Q: The target is a kinase from Clostridia, possibly just one domain: MRLQTVQDALNQKNIRFEYTEEDGCGSLDFMFRGLKFHVWEYHDGVWGAETNIYEAGRSEDIEGDYEEKIAGEILSWPDMINN

The starting binder is a nanobody, numbered sequentially rather than by an antibody scheme: QVQLQESGGGLVMTGGSLRLSCAVSGRNFSRRDMAWFRQAPGKEREFVSGMSWNGRTIYSADSVKDRFTISRDKTKNTVYLQMNSLKPEDTAVYYCAAGRIFPGSSLDDESEYRYWGQGTQVTVSS

The predicted pose of the binder on its target:
Amino acid sequence: MRLQTVQDALNQKNIRFEYTEEDGCGSLDFMFRGLKFHVWEYHDGVWGAETNIYEAGRSEDIEGDYEEKIAGEILSWPDMINN
Amino acid sequence: QVQLQESGGGLVMTGGSLRLSCAVSGRNFSRRDMAWFRQAPGKEREFVSGMSWNGRTIYSADSVKDRFTISRDKTKNTVYLQMNSLKPEDTAVYYCAAGRIFPGSSLDDESEYRYWGQGTQVTVSS
Repeated sequence: MRLQTVQDALNQKNIRFEYTEEDGCGSLDFMFRGLKFHVWEYHDGVWGAETNIYEAGRSEDIEGDYEEKIAGEILSWPDMINN
Repeated sequence: QVQLQESGGGLVMTGGSLRLSCAVSGRNFSRRDMAWFRQAPGKEREFVSGMSWNGRTIYSADSVKDRFTISRDKTKNTVYLQMNSLKPEDTAVYYCAAGRIFPGSSLDDESEYRYWGQGTQVTVSS
């Protein structure tokens, strides 16, 4: 199972997500405050993730330490109302 | 970034055939769900045919499902729409679109497609 650092951040924030894996790349899809978010891993010579985590509706590619960056953003989000 | 360039449109007689091409550039092409949409003058843009990134799902609008076939060539980063038995009501600007479909959504959901081509005109005359 991939994207474990991101999954851990989502679990810590009590955010439900769908995990899928194809061709050795992990993908996460989830809702937060009624908005659709994604983290889609890719490997096209380098590892990275396509994600809209910084702004819903604006997807971008992040390479390098993408798991730490994405997890850090999720951990900065407000807590869910029932938390 | 992903960029899309359609080609292959033109004028064709009723009953004729055309093959539209969509050249895809940029990273992540192999992980993109792809679709064709069309818009006739004065009408809303409508779904024509779509294909999931892994090829497991192909879905076409009822009005074209026996006549149009979507396909892709991953080695050429190109998506095709083979259009057979063309009718005057198929006259429209045809758009290629690329996205990743959120789980639970369908290939015909226009909002799931982030990147769009400029369109290519198809005109079917009697």

Where do they meet?

A: On a largely acidic face built mostly from strands. The binder's CDR1 reaches target Glu22, Tyr42, Glu50 and Asp61, CDR2 lies against Glu22, and CDR3 covers a patch including Ser27, Asp29, Lys36 and Trp40. All complexes here are modeled, so structures and binding outcomes are predictions, not measurements.

Q: Each step changes the baseline, the best binder so far. Quick check on R32Y: predicted gain, loss, or wash?

A: Gain. In CDR1, Arg32's salt bridge to target Glu50 becomes a hydrogen bond from Tyr32, while binder Arg114 gains contacts with Glu50 and Asp61. Tyrosine may satisfy the carboxylate while letting another arginine approach. It joins the baseline.

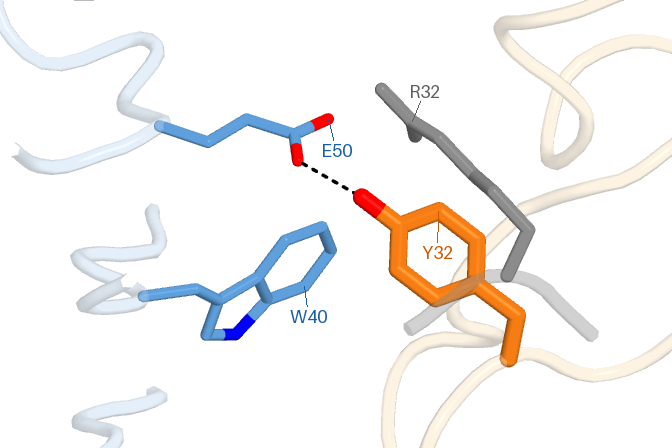
R32Y beside target Trp40 and Glu50, with the old side chain gray, the new one orange and target residues blue. Only one of the repeated predictions is pictured each time, with dashes for its possible hydrogen bonds; a bond that most other predictions lack is treated as absent in the text.

Q: Tell me what W53R does to predicted affinity.

A: Raises it. Trp53 in CDR2 only rested against target Glu22, whereas Arg53 forms a salt bridge, probably a better match for an acid. The pose also shifts: binder Arg31 leaves Glu22 for target Tyr42, Asp44 and Glu50, while binder Arg27 and Ser30 lose Tyr42 and Asp23, respectively. Arg53 is kept.

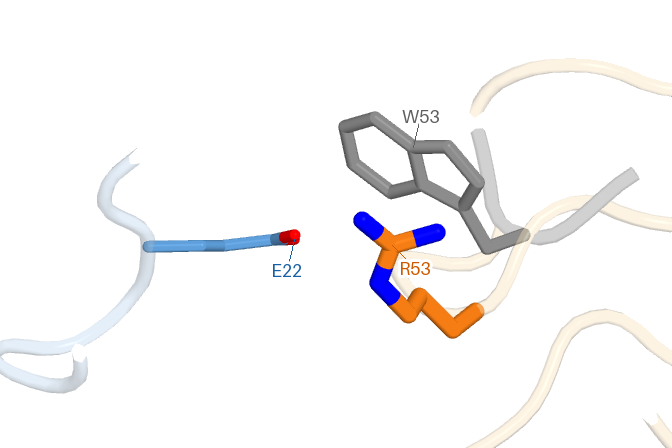
W53R beside target Glu22.

Q: Tighter or looser in the model after R27W?

A: Looser. Arg27 in CDR1 bridges to target Glu50 and Asp61, but neutral tryptophan finds no lasting partner. Binder Tyr115 also loses its hydrogen bond to Glu50. Arg27 stays.

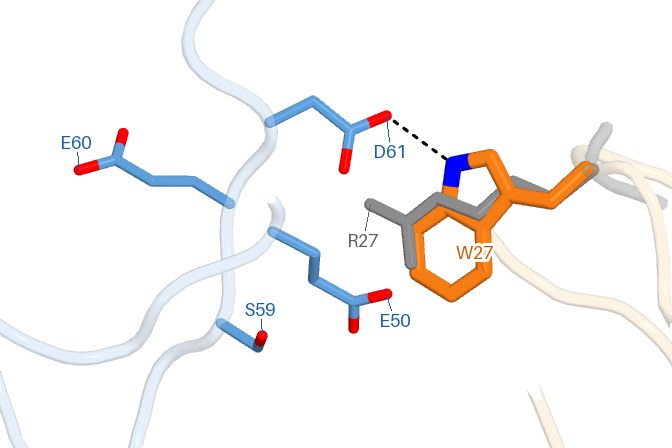
R27W near target Glu50, Ser59, Glu60 and Asp61.

Q: Is R100M expected to weaken or strengthen binding?

A: Weaken it greatly. Arg100 in CDR3 hydrogen-bonds to target Ser27 and lies against Trp40. Methionine is long and flexible but lacks the charged, hydrogen-bonding tip, which may be why no reliable pose emerges. Arg100 stays.

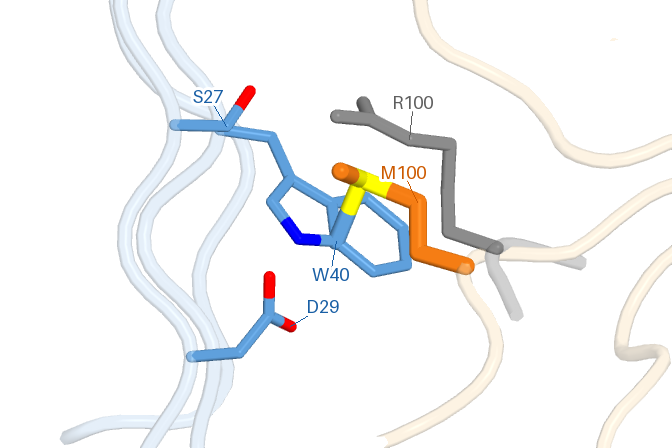
R100M near target Ser27, Asp29 and Trp40.

Q: R27Y: predicted gain, loss, or wash?

A: A large loss, so it is dropped. Like tryptophan, tyrosine gives up the salt bridges to target Glu50 and Asp61 and makes no stable contact. That suggests charge matters here, though the contacts don't explain why tyrosine fares worse.

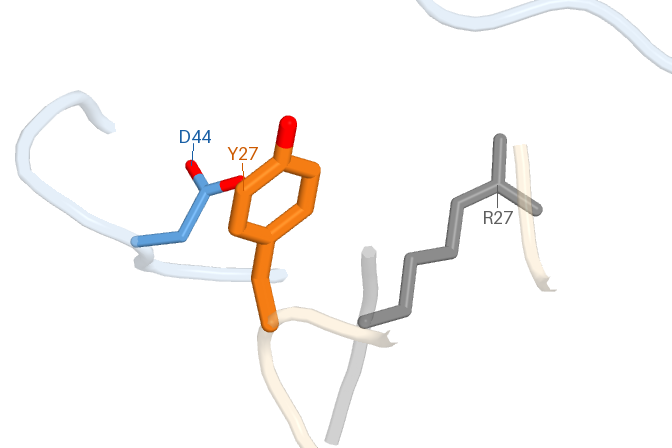
R27Y near target Asp44, with the old binder laid onto the new pose.

Q: What does Y32L do to computed affinity?

A: Lowers it. Tyr32 both hydrogen-bonds to and presses against target Glu50; leucine, shorter and nonpolar, does neither. The binder shifts and picks up contacts elsewhere, but its Arg31 loses target Tyr42, Asp44 and Glu50. Tyrosine may therefore help position the loop, and it stays.

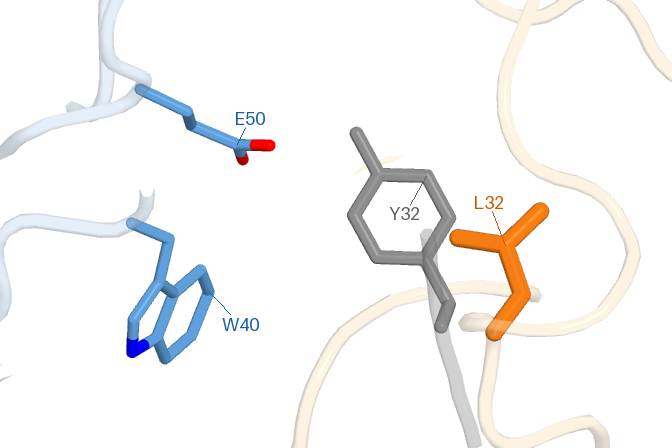
Y32L near target Trp40 and Glu50.

Q: Tighter or looser predicted binding with R100W plus R114Q?

A: Much looser. Trp100 spreads over the target from Asp29 and Lys36 to Trp40, but loses the Ser27 hydrogen bond. Gln114, also in CDR3, keeps arginine's bond to the target Ala56 backbone but leaves His38. The pose shifts, breaking salt bridges from binder Arg27 and Arg31. Broader packing apparently cannot compensate, and neither replacement is kept.

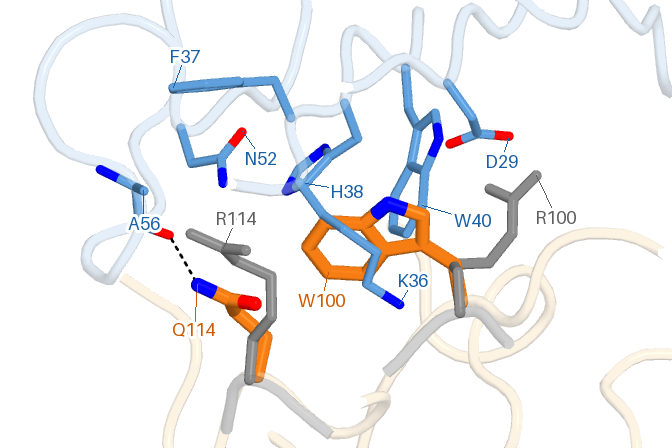
R100W and R114Q near target Lys36, His38, Trp40 and Ala56, with the old binder laid onto the new pose.

Q: Do Y32H and E112Q together weaken or strengthen modeled binding?

A: They weaken it sharply, leaving no dependable pose. Histidine is shorter than the tyrosine that reached target Glu50, and glutamine removes the charge behind CDR3's salt bridge to target Lys36. Either could be responsible; both are dropped.

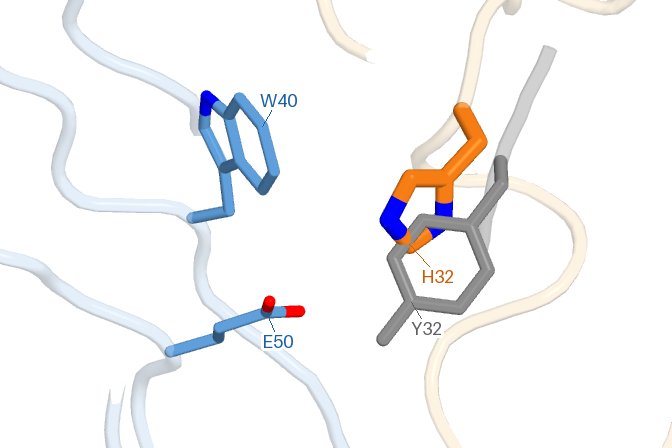
Y32H near target Trp40 and Glu50.

Q: And R100W alone: predicted gain, loss, or wash?

A: A large loss. The model cannot settle on a pose, so tryptophan is damaging even without R114Q. A rigid ring seems a poor substitute for arginine's contacts with target Ser27 and Trp40. The baseline stands.

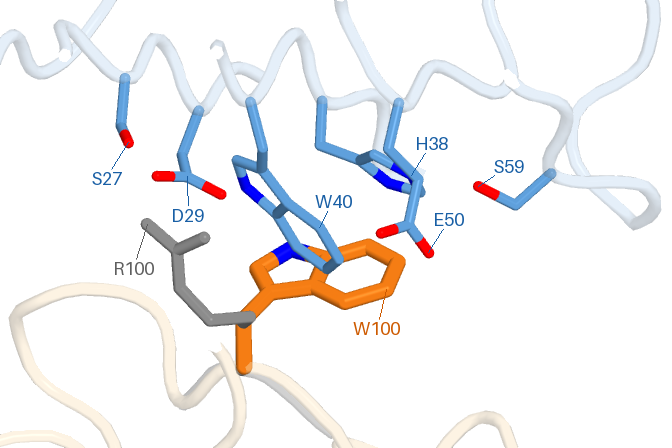
R100W near target Ser27, Asp29 and Trp40, with the variant laid onto the earlier pose.

Q: Tell me what P103V with G104S does to predicted affinity.

A: Raises it. Neither CDR3 position holds a steady target contact, in the baseline or afterward. Elsewhere, binder Tyr32 gains packing on target Trp40 and Arg53 on Glu22, although binder Asp33 comes near the like-charged Glu22. Replacing proline and glycine changes backbone preferences, so the benefit may be indirect. Neither replacement can be credited alone, and both are carried forward.

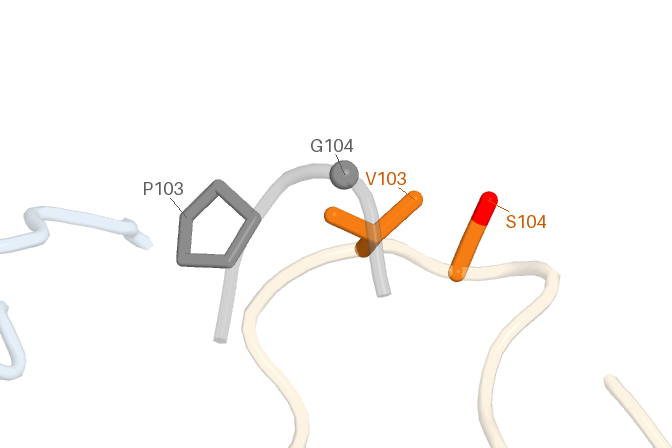
P103V and G104S, with no target residue close enough to draw.

Q: Tighter or looser in the model after N54I?

A: Looser. Asn54 in CDR2 hydrogen-bonds to target Glu22 through both side chain and backbone. Isoleucine merely touches Glu22 and Asp23, and binder Phe102 loses target Tyr19. A greasy side chain probably suits these acids poorly. Asn54 stays.

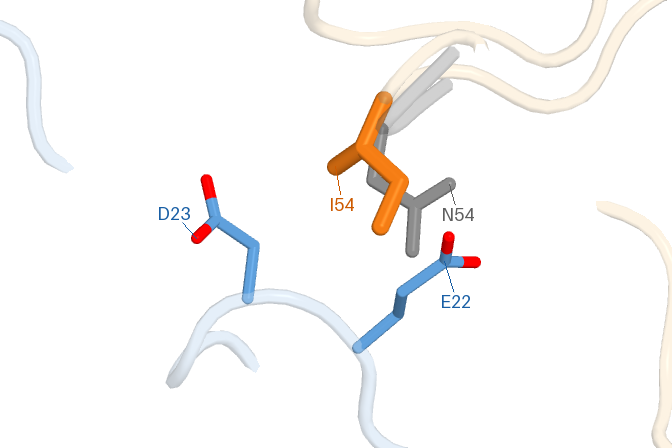
N54I beside target Glu22 and Asp23.

Q: Are I101P and F102W together expected to weaken or strengthen binding?

A: Weaken it greatly, with no credible pose. In CDR3, Ile101 only grazes target Thr20, but Phe102 lies across the strands at Glu18 to Thr20 and Ser27 to Asp29. Proline might distort the loop, or tryptophan might be too bulky. Both are dropped.

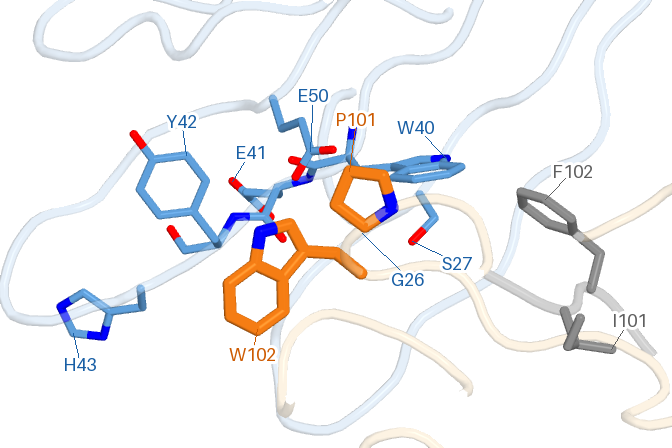
I101P and F102W near target Ser27, Trp40 and Tyr42, with the variant laid onto the earlier pose.

Q: R31S: predicted gain, loss, or wash?

A: A large loss. Arg31 rests on target Tyr42 and pairs with Asp44, Glu50 and Asp61. Serine has neither the reach nor the charge, a likely reason the binder's placement becomes uncertain. Arg31 stays.

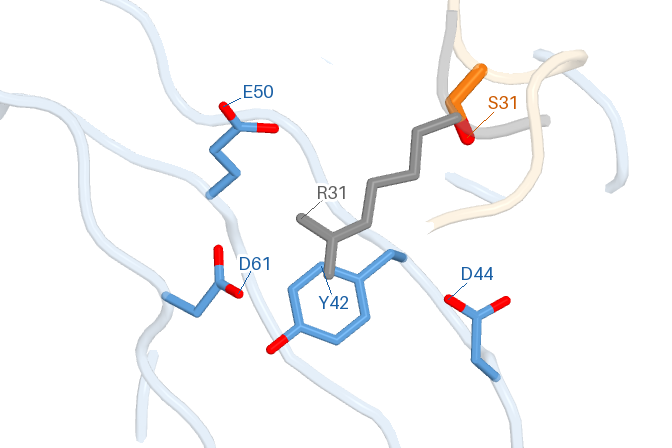
R31S near target Tyr42, Asp44, Glu50 and Asp61.

Q: What do R31N and Y32H do to computed affinity?

A: Lower it steeply, and no trustworthy pose remains. Asparagine cannot supply Arg31's salt bridges, and histidine replaces the ring lying against target Trp40 and Glu50. Losing Arg31 may suffice, as with serine, but histidine's share is unknown. Neither is kept.

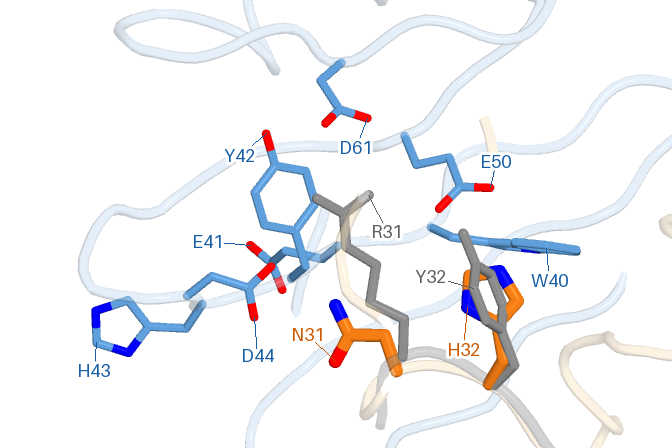
R31N and Y32H near target Trp40, Asp44, Glu50 and Asp61, with the variant laid onto the earlier pose.

Q: Tighter or looser predicted binding with Y32R plus R100K?

A: Much looser, without a convincing pose. Position 32 reverts, giving up tyrosine's ring. Lysine keeps Arg100's charge but lacks its flat guanidinium group, and that arginine now bonds to the target Glu41 backbone as well as Ser27. Added positive charge evidently isn't enough, though the two effects can't be separated. Both are dropped.

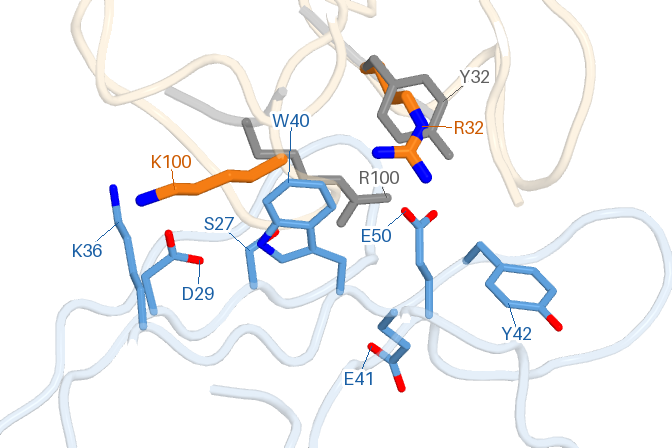
Y32R and R100K near target Ser27, Trp40, Glu41 and Glu50, with the variant laid onto the earlier pose.

Q: Do R27L and R53K together weaken or strengthen modeled binding?

A: They weaken it sharply, and the pose is unresolved. Leucine cannot form Arg27's salt bridges to target Glu50 and Asp61. Lysine could in principle still pair with target Glu22, but this step cannot tell us. The baseline is unchanged.

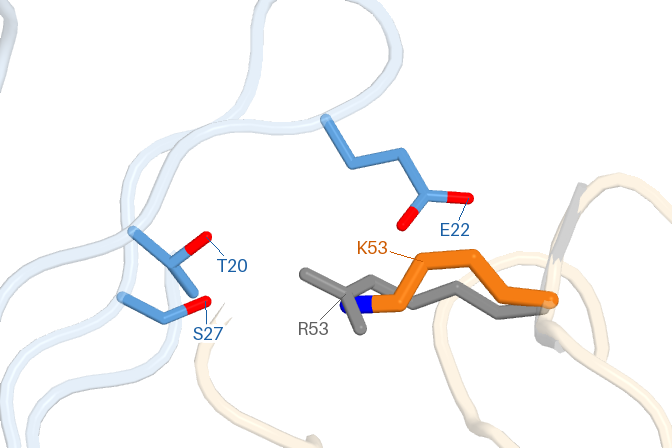
R53K near target Thr20, Glu22 and Ser27, with the variant laid onto the earlier pose.

Q: Y32P: predicted gain, loss, or wash?

A: A large loss, with no reliable placement. Proline removes the aromatic ring against target Trp40 and the hydroxyl available to Glu50, and may also bend CDR1. Tyr32 stays.

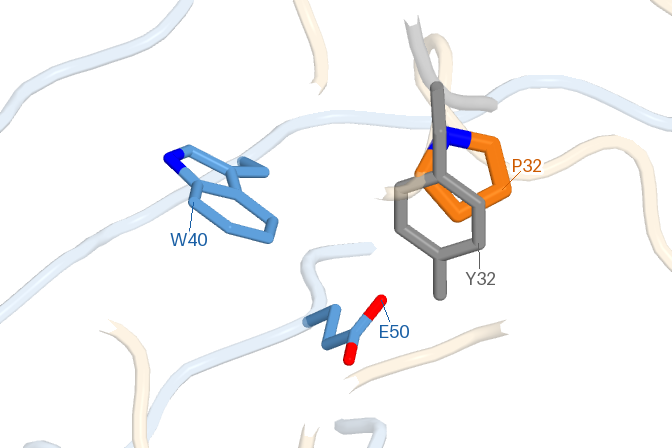
Y32P near target Trp40 and Glu50.

Q: Tell me what R100Y does to predicted affinity.

A: Lowers it greatly. The binder adopts a different pose, with Tyr100 touching target His38 and hydrogen-bonding to Asn52 and the Lys36 backbone. These apparently cannot replace arginine's hold on Ser27, Trp40 and Glu41. Arg100 stays.

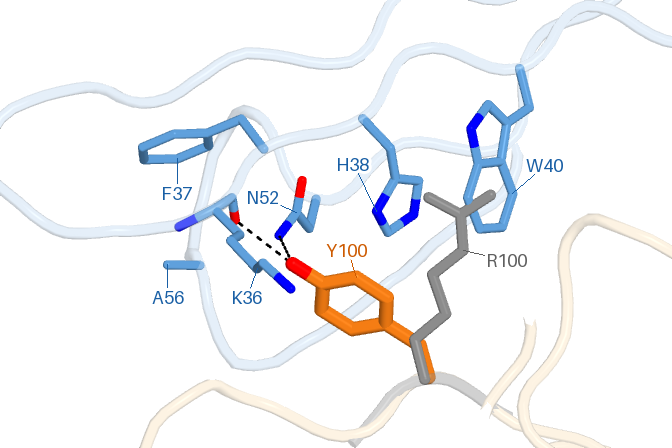
R100Y near target Lys36, His38, Trp40 and Asn52, with the old binder laid onto the new pose.

Q: Which design comes out best overall?

A: The one carrying R32Y, W53R, P103V and G104S. It is predicted to bind far better than the start, though its modeled interface is only moderately certain.

Its sequence is: QVQLQESGGGLVMTGGSLRLSCAVSGRNFSRYDMAWFRQAPGKEREFVSGMSRNGRTIYSADSVKDRFTISRDKTKNTVYLQMNSLKPEDTAVYYCAAGRIFVSSSLDDESEYRYWGQGTQVTVSS

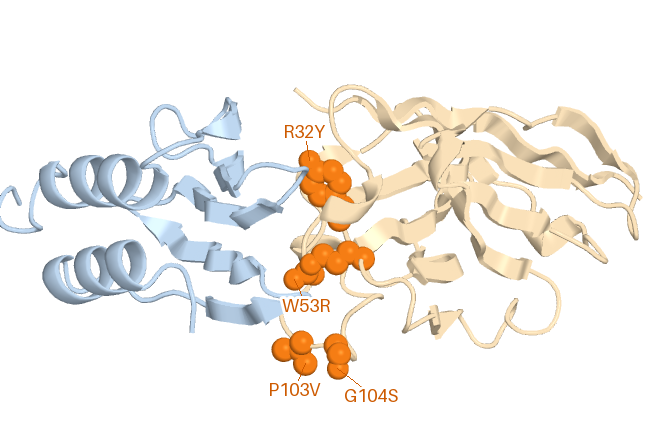
The final complex, with the target pale blue, the binder pale orange and side chains that differ from the start as orange spheres.

Q: What does this target want from a binder?

A: The predictions favor well-placed arginines and hydrogen-bond donors against its acids. Binder Arg27 and Arg31 serve the cluster of target Asp44, Glu50 and Asp61, while Arg53 and Asn54 hold target Glu22. Position 32 favors tyrosine, which combines packing on target Trp40 with a hydrogen bond to Glu50. Position 100 favors arginine, against target Ser27, Trp40 and Glu41.

Binder Phe102 supplies broad packing across the strands, and Arg114 and Tyr115 add contacts, though none is replaced on its own. Val103 and Ser104 are favored as a pair, probably through loop shape.

The predictions argue against neutral residues at binder positions 27, 31 and 100, leucine or proline at 32, and isoleucine at 54. Here, trading a salt bridge or hydrogen bond for hydrophobic bulk is consistently disfavored.